Side-chain replacements in a minibinder against 7-cyano-7-deazaguanine synthase

The target is 7-cyano-7-deazaguanine synthase from Bacillus cereus: MKKEKAVVVFSGGQDSTTCLFWAIEQFAEVEAVTFNYNQRHKLEIDCAAKIAKELGIKHTVLDMSLLNQLAPNALTRTDMEITHEEGELPSTFVDGRNLLFLSFAAVLAKQVGARHIVTGVCETDFSGYPDCRDVFVKSLNVTLNLSMDYPFVIHTPLMWIDKAETWKLSDELGAFEFVREKTLTCYNGIIGDGCGECPACQLRKAGLDTYLQEREGANN

The starting binder is: MTREEALEKYVEKNLKKMRRLYKRQGRPPDEEKEERFIEDLEQYFDAFEEADSPEFFVEFKKFLAA

Predicted starting complex, target first:
Amino acid sequence: MKKEKAVVVFSGGQDSTTCLFWAIEQFAEVEAVTFNYNQRHKLEIDCAAKIAKELGIKHTVLDMSLLNQLAPNALTRTDMEITHEEGELPSTFVDGRNLLFLSFAAVLAKQVGARHIVTGVCETDFSGYPDCRDVFVKSLNVTLNLSMDYPFVIHTPLMWIDKAETWKLSDELGAFEFVREKTLTCYNGIIGDGCGECPACQLRKAGLDTYLQEREGANN
Amino acid sequence: MTREEALEKYVEKNLKKMRRLYKRQGRPPDEEKEERFIEDLEQYFDAFEEADSPEFFVEFKKFLAA
Repeated sequence: MKKEKAVVVFSGGQDSTTCLFWAIEQFAEVEAVTFNYNQRHKLEIDCAAKIAKELGIKHTVLDMSLLNQLAPNALTRTDMEITHEEGELPSTFVDGRNLLFLSFAAVLAKQVGARHIVTGVCETDFSGYPDCRDVFVKSLNVTLNLSMDYPFVIHTPLMWIDKAETWKLSDELGAFEFVREKTLTCYNGIIGDGCGECPACQLRKAGLDTYLQEREGANN
Repeated sequence: MTREEALEKYVEKNLKKMRRLYKRQGRPPDEEKEERFIEDLEQYFDAFEEADSPEFFVEFKKFLAA
């Protein structure tokens, strides 16, 4: 894999940035792709662009705002608030977004001569989205290879690990401090440890605290 | 190995991964979710059988090793 090229699906959050460092370790060349489908994600896109520039990674932002046409009421309301309750889908949800994102990532990957596609989905995410499941990703990989006559490999380094183990992976990659300080998970737009109040910050902090406790125990 | 044996090993390997994550998250076992997960694994496994080619058996072996 060190002689090959990868395209990383990248959003500038903890998970996708950990995957970016994982891909840099695995492959000789790495490019990042970010999907822009909602004006509410502008801070994430800006954060992703800043990280890619700092790491010297070629970064492509693809406009996927056409997805909002499949939720026409949400498309006409640019100031709608997002509900962050566990298990609740946002008002702009479109089933199968990862199907579309990975398909466009594959189009880009073939154009740049990359066999490898990296995405940060995991099986037991609190959201429970069907397009984050391992069997979905594997099925899509077969479909893309057949449809595009190209030997893609979709990598899911986070599929079978939790948030604490994602921190452990970033630390093993030598990227723990970078991921903690430079990534955006916070719904309120605060880079790093975040606001401490939103559900995303609470999940990130719980994983961080668990990892730090586990690391301290291993040193004993 | 028989198809049934390969499916049983595939299911067992992946259920272990899911149960490990539930335990780490402090979540109780969820029979309904495990049944859905098994159904999804069977559907994917059946897609390889319908292909019925040596190339698909090679890819299936790689899948089992992951």

All structures and binding effects described here are computed predictions, not experimental measurements.

Step 1. Binding is evaluated for Leu21→Ile, in the binder's first helix, which is predicted to help slightly. The starting binder cannot be placed reliably on the target, whereas Ile21 rests against target Thr124, Ile161 and Asp162. An aliphatic side chain plausibly suits the nonpolar parts of these loops, though nothing shows why isoleucine should beat leucine. This variant becomes the template, the best design so far, on which new replacements are made.

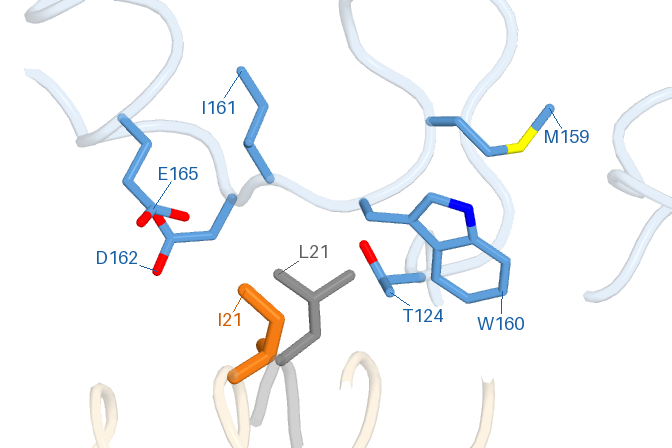
Leu21→Ile near target Thr124, Ile161 and Asp162, with the old side chain gray, the new one orange and target residues blue. Each close-up shows one of several predicted models, with close polar atoms joined by dashes; the discussion ignores those that don't recur across predictions.

Step 2. Against the template, the combination of Lys17→Arg, Gln25→Lys and Tyr44→Leu likely ties on predicted binding. In the template, Lys17 lies against target Trp160, Gln25 grazes target Phe126 and Asp162, and Tyr44, in the second helix, covers target Val135 and Ser139. The variant has no dependable placement, so its contacts cannot be compared. The template is kept.

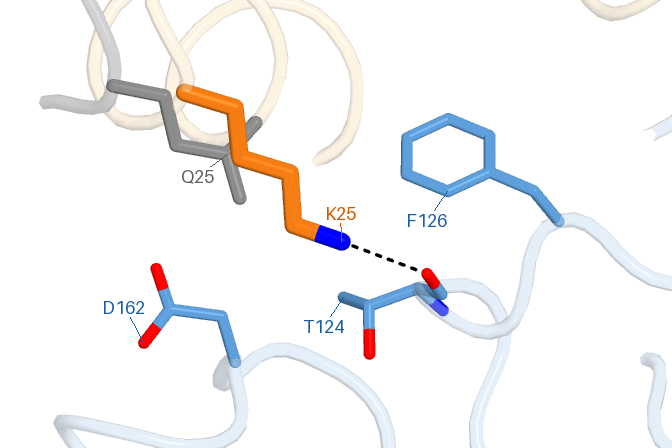
Gln25→Lys with target Thr124, Phe126 and Asp162.

Step 3. For Ile21→Phe, the prediction is weakened binding relative to the template. Isoleucine fits against target Thr124, Ile161 and Asp162, but with phenylalanine the binder's position becomes uncertain. The aromatic ring may be too bulky for this spot, and Ile21 stays.

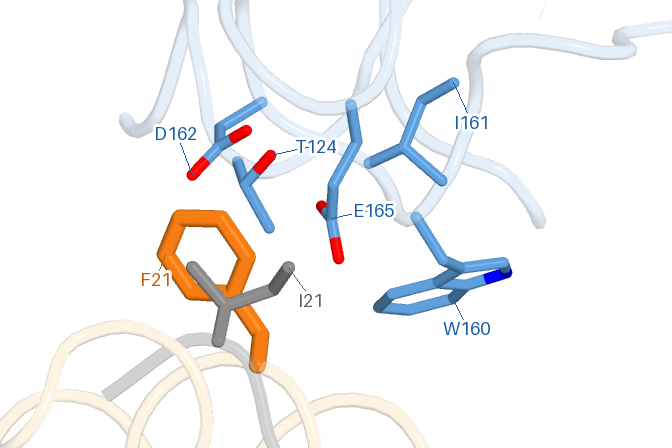
Ile21→Phe with target Thr124, Ile161 and Asp162.

Step 4. With Tyr10→His, Arg24→Tyr and Lys33→Tyr in place, the binder is predicted to underperform the template. Beforehand, Tyr10 hydrogen-bonds to target Asp134 and the Val135 backbone, Arg24 forms salt bridges with target Asp162, Glu165 and Glu214, and Lys33 skims the target loop from Glu123 to Phe126. Afterward, no reliable binding mode emerges. Removing a positive charge from an acidic cluster is a plausible cause, but the replacements cannot be judged separately here. None is kept.

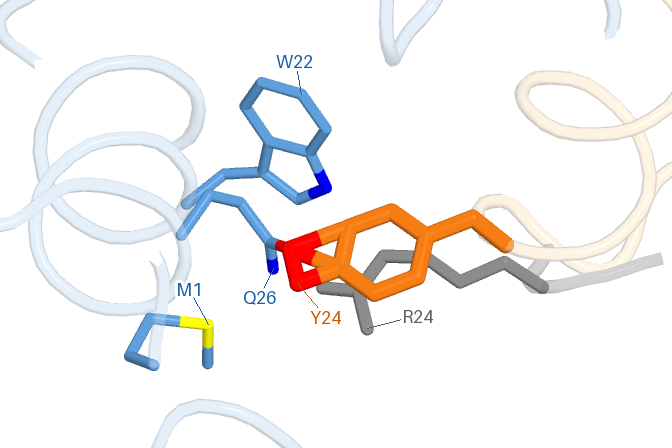
Arg24→Tyr, with the old binder superimposed on the new, alongside target Met1, Trp22 and Gln26.

Step 5. After Lys17→Arg, Leu41→Ala and Tyr44→Leu, the binder is expected to show a slight gain in affinity over the template. Arg17 lies on target Trp160 as lysine did, Leu44 takes over tyrosine's contacts with target Val135 and Ser139, and Ala41 hardly reaches Val135, which Leu41 pressed against. Elsewhere, binder Met18 meets target Glu123, while binder Phe60 leaves Val135 and Ser139. Smaller side chains may let the second helix settle differently, though no single replacement can take the credit. All three enter the template.

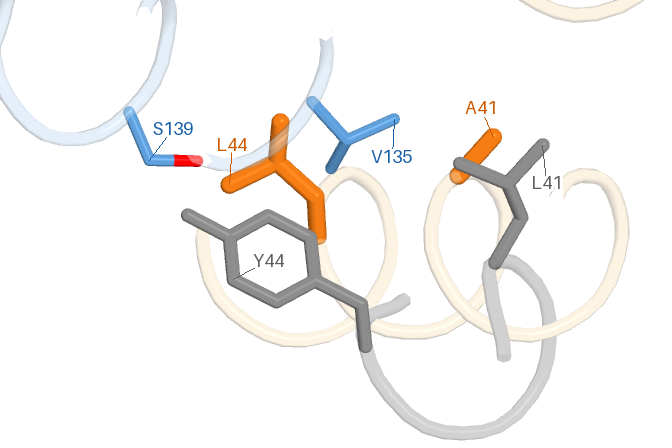
Tyr44→Leu and Leu41→Ala with target Val135 and Ser139.

Step 6. Binding is evaluated for Arg17→Lys, Asp52→Leu and Leu64→Met, which together are predicted to help greatly. The restored Lys17 stays on target Trp160. In a binder loop, Asp52 had no lasting partner, while Leu52 brushes target Leu146. In the third helix, Met64 packs against target Lys138, which leucine only grazed. Binder Phe48 also gains target Ser139, although binder Tyr10 and Phe60 lose Lys138. Methionine's reach and the removal of a charge near a nonpolar patch may both contribute. All three replacements are carried forward.

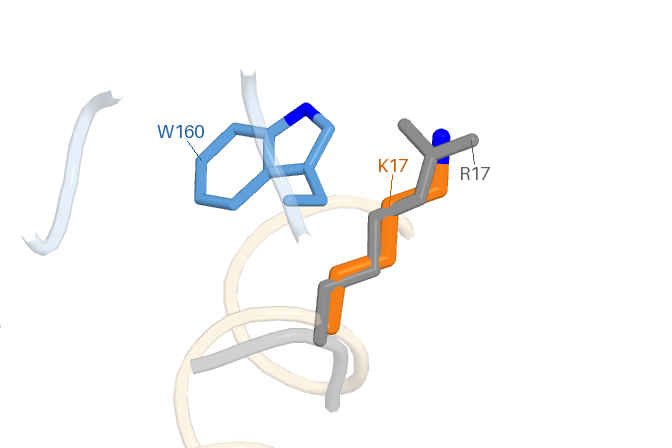
Arg17→Lys with target Trp160.

Step 7. Against the template, Leu44→Met likely loses on predicted binding. Both side chains contact target Val135 and Ser139, and the variant even adds contacts elsewhere, including binder Met18 with target Thr124. The contacts therefore do not explain the loss, although a more flexible side chain may cost more to hold still. Leu44 stays.

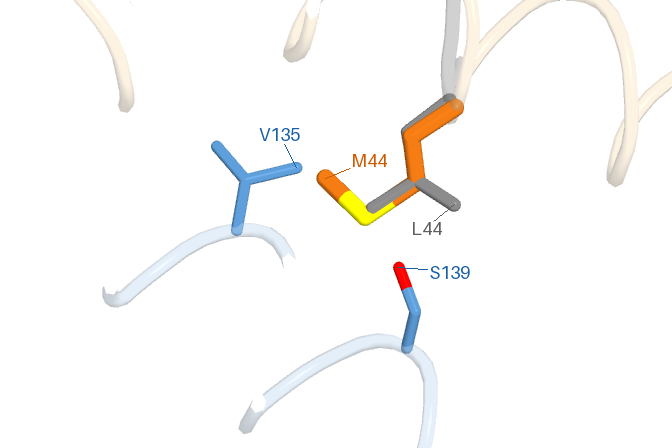
Leu44→Met with target Val135 and Ser139.

Step 8. For Ile21→Leu, computed binding is essentially unchanged relative to the template. Leucine keeps target Thr124, Trp160 and Ile161 but lets go of Asp162. Binder Arg27 picks up target Phe126, while binder Asp40 loses its salt bridge to target Arg133. The two isomers seem to fill this site about equally well in this setting, and the template retains Ile21.

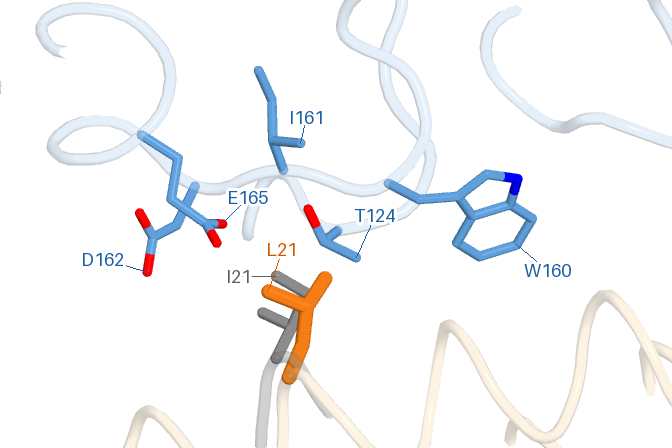
Ile21→Leu with target Thr124, Trp160, Ile161 and Asp162.

Step 9. With Asn14→Arg in place, the binder is predicted to outperform the template. Asparagine at this first-helix position simply rests on target Trp160. Arginine keeps that contact and adds a salt bridge to target Asp134, while binder Tyr10 regains target Lys138. The new charge pair appears to outweigh any repulsion between arginine and the nearby Lys138. Arg14 joins the template.

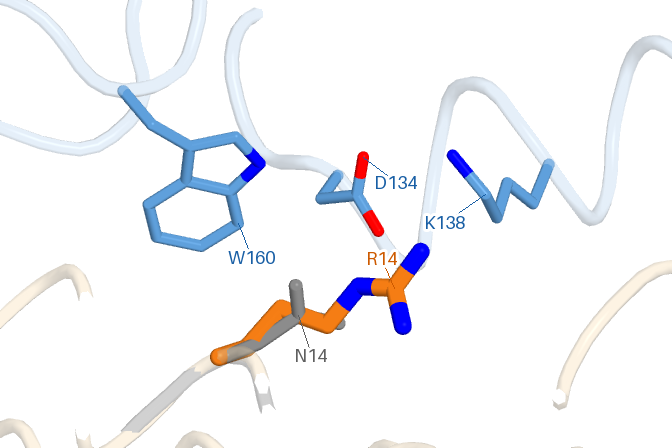
Asn14→Arg with target Asp134, Lys138 and Trp160.

Step 10. After Ile21→Leu, now alongside Arg14, the binder is expected to show about the same affinity as the template. Either side chain touches target Thr124, Ile161 and Asp162. Among other shifts, binder Gln25 gains a hydrogen bond to Asp162, and binder Tyr10 loses its packing against target Asp134 and Lys138. These gains and losses may offset one another. Ile21 is kept.

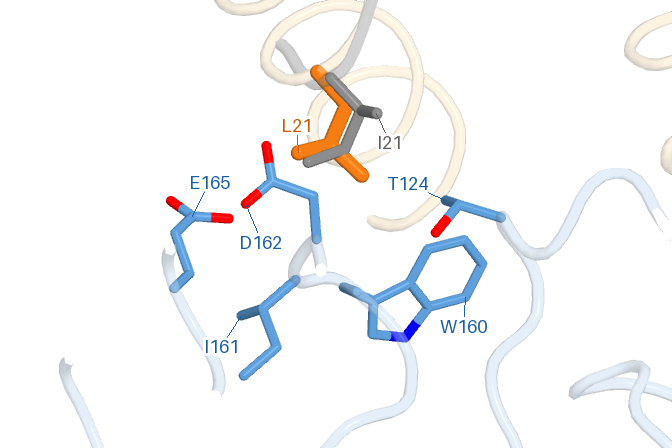
Ile21→Leu with target Thr124, Ile161 and Asp162.

Step 11. Binding is evaluated for Arg14→Gln, Ile21→Leu and Met64→Ala, which together are predicted to hurt it severely. Gln14 hydrogen-bonds to target Trp160 but gives up the salt bridge to target Asp134. Leu21 trades target Asp162 for Trp160, Ala64 scarcely reaches target Lys138, and binder Tyr10 loses its hydrogen bond to the target's Val135 backbone. Since Ile21→Leu alone is about neutral, the damage probably comes from position 14, position 64 or both. The variant is dropped.

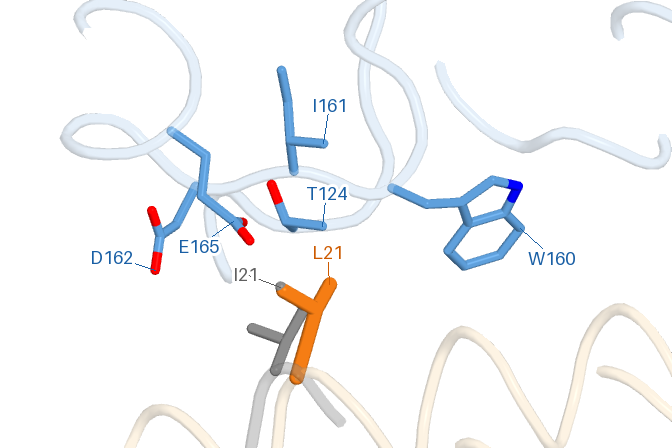
Ile21→Leu with target Thr124, Trp160 and Ile161.

Step 12. Against the template, the set Lys17→Arg, Met18→Ile and Lys33→Asp likely loses heavily on predicted binding. Positions 17 and 18 stay on target Trp160, with Ile18 meeting target Thr124 instead of Glu123. Lys33 donated a hydrogen bond to the Glu123 backbone, whereas Asp33 only grazes target Ser127. Binder Arg20 also loses its hydrogen bond to the Trp160 backbone. A carboxylate may be unwelcome beside the acidic Glu123 loop, but its effect is not isolated. The template stands.

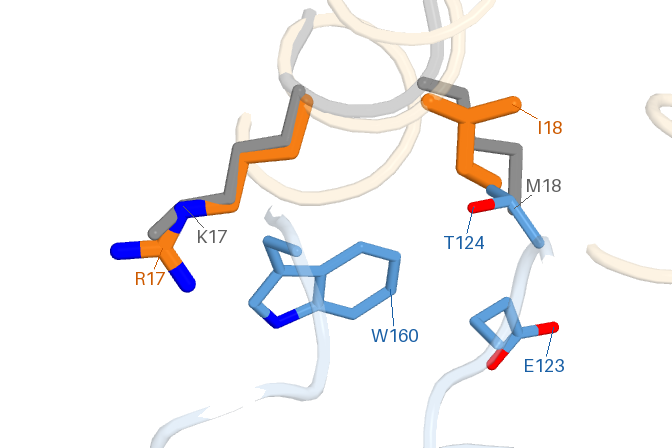
Met18→Ile and Lys17→Arg with target Glu123, Thr124 and Trp160.

Step 13. For Leu44→Met, now alongside Arg14, modelled binding is weakened relative to the template. Methionine preserves the contacts with target Val135 and Ser139, but binder Tyr10 loses its packing on target Asp134 and Lys138 and its hydrogen bond to the Val135 backbone. Those losses do not appear in step 7, so they cannot account for both results. Leu44 is retained.

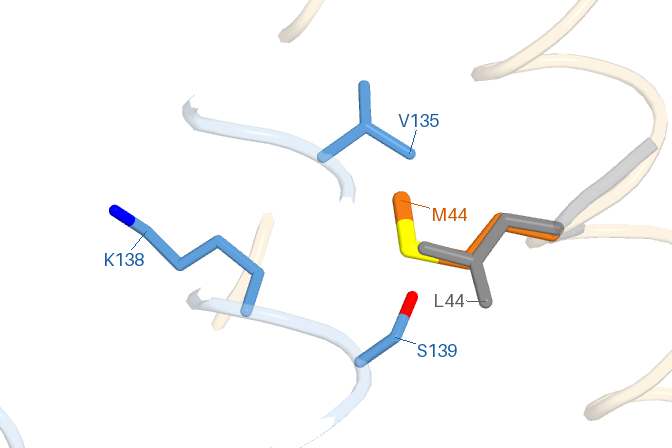
Leu44→Met with target Val135, Lys138 and Ser139.

Step 14. With Arg24→Tyr alone in place, the binder is predicted to fall far short of the template. Arginine pairs with target Asp162, Glu165 and Glu214, whereas the tyrosine variant cannot be positioned with any certainty. A neutral ring cannot form those salt bridges, which suggests that this positive charge anchors the binder. Arg24 stays.

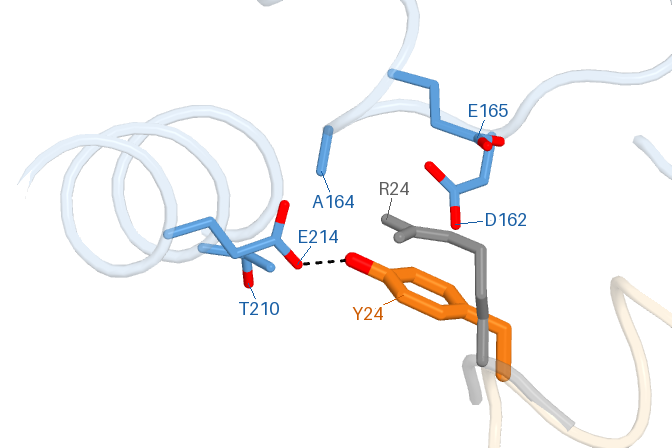
Arg24→Tyr with target Asp162, Glu165 and Glu214.

Step 15. After Met18→Ile, the binder is expected to be roughly level with the template in affinity. Isoleucine keeps target Glu123 and Trp160 and adds Thr124. Binder Lys33 gains a salt bridge to Glu123 while binder Arg14 loses its bridge to target Asp134, perhaps an even trade. Met18→Ile by itself thus seems insufficient to explain step 12. Met18 is kept.

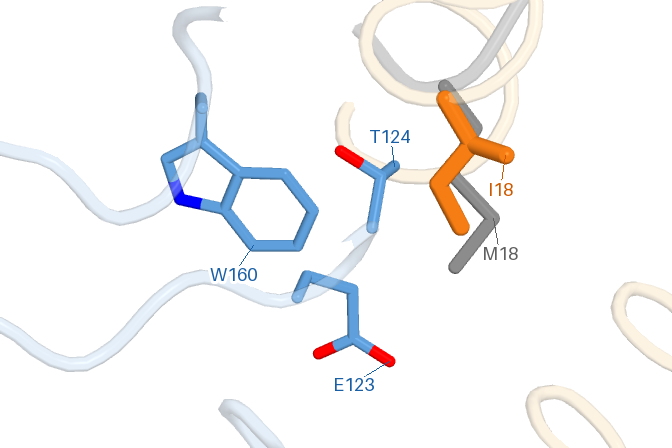
Met18→Ile with target Glu123, Thr124 and Trp160.

The best design overall comes from step 9 and is predicted to bind far better than the start, with a confidently modelled interface. It carries Asn14→Arg, Leu21→Ile, Leu41→Ala, Tyr44→Leu, Asp52→Leu and Leu64→Met.

Its sequence is: MTREEALEKYVEKRLKKMRRIYKRQGRPPDEEKEERFIEDAEQLFDAFEEALSPEFFVEFKKFMAA

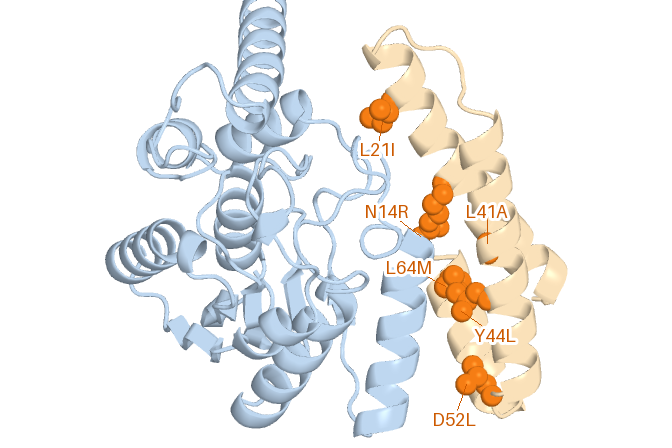
The final complex, with the target pale blue, the binder pale orange and side chains that differ from the start as orange spheres.

Against this target, the predictions favor a first helix that offers long, positive side chains to acidic residues: Arg24 for target Asp162, Glu165 and Glu214, and Arg14 for target Asp134. Binder Tyr10 adds hydrogen bonds at target Asp134 and Val135, though it is never varied alone. Against the target loops around Thr124 and Trp160, medium-sized nonpolar side chains fit, with methionine or isoleucine at binder position 18 and isoleucine or leucine at 21.

Along the target helix from Val135 to Leu146, the predictions favor nonpolar packing, supplied by binder Leu44 together with Phe37, Phe48, Phe56, Phe60 and Phe63, which are never varied. Binder Ala41, Leu52 and Met64 are supported only as parts of combined replacements. The predictions argue against tyrosine at 24, phenylalanine at 21 and methionine at 44, and more tentatively against glutamine at 14, an acidic residue at 33 or a very short side chain at 64.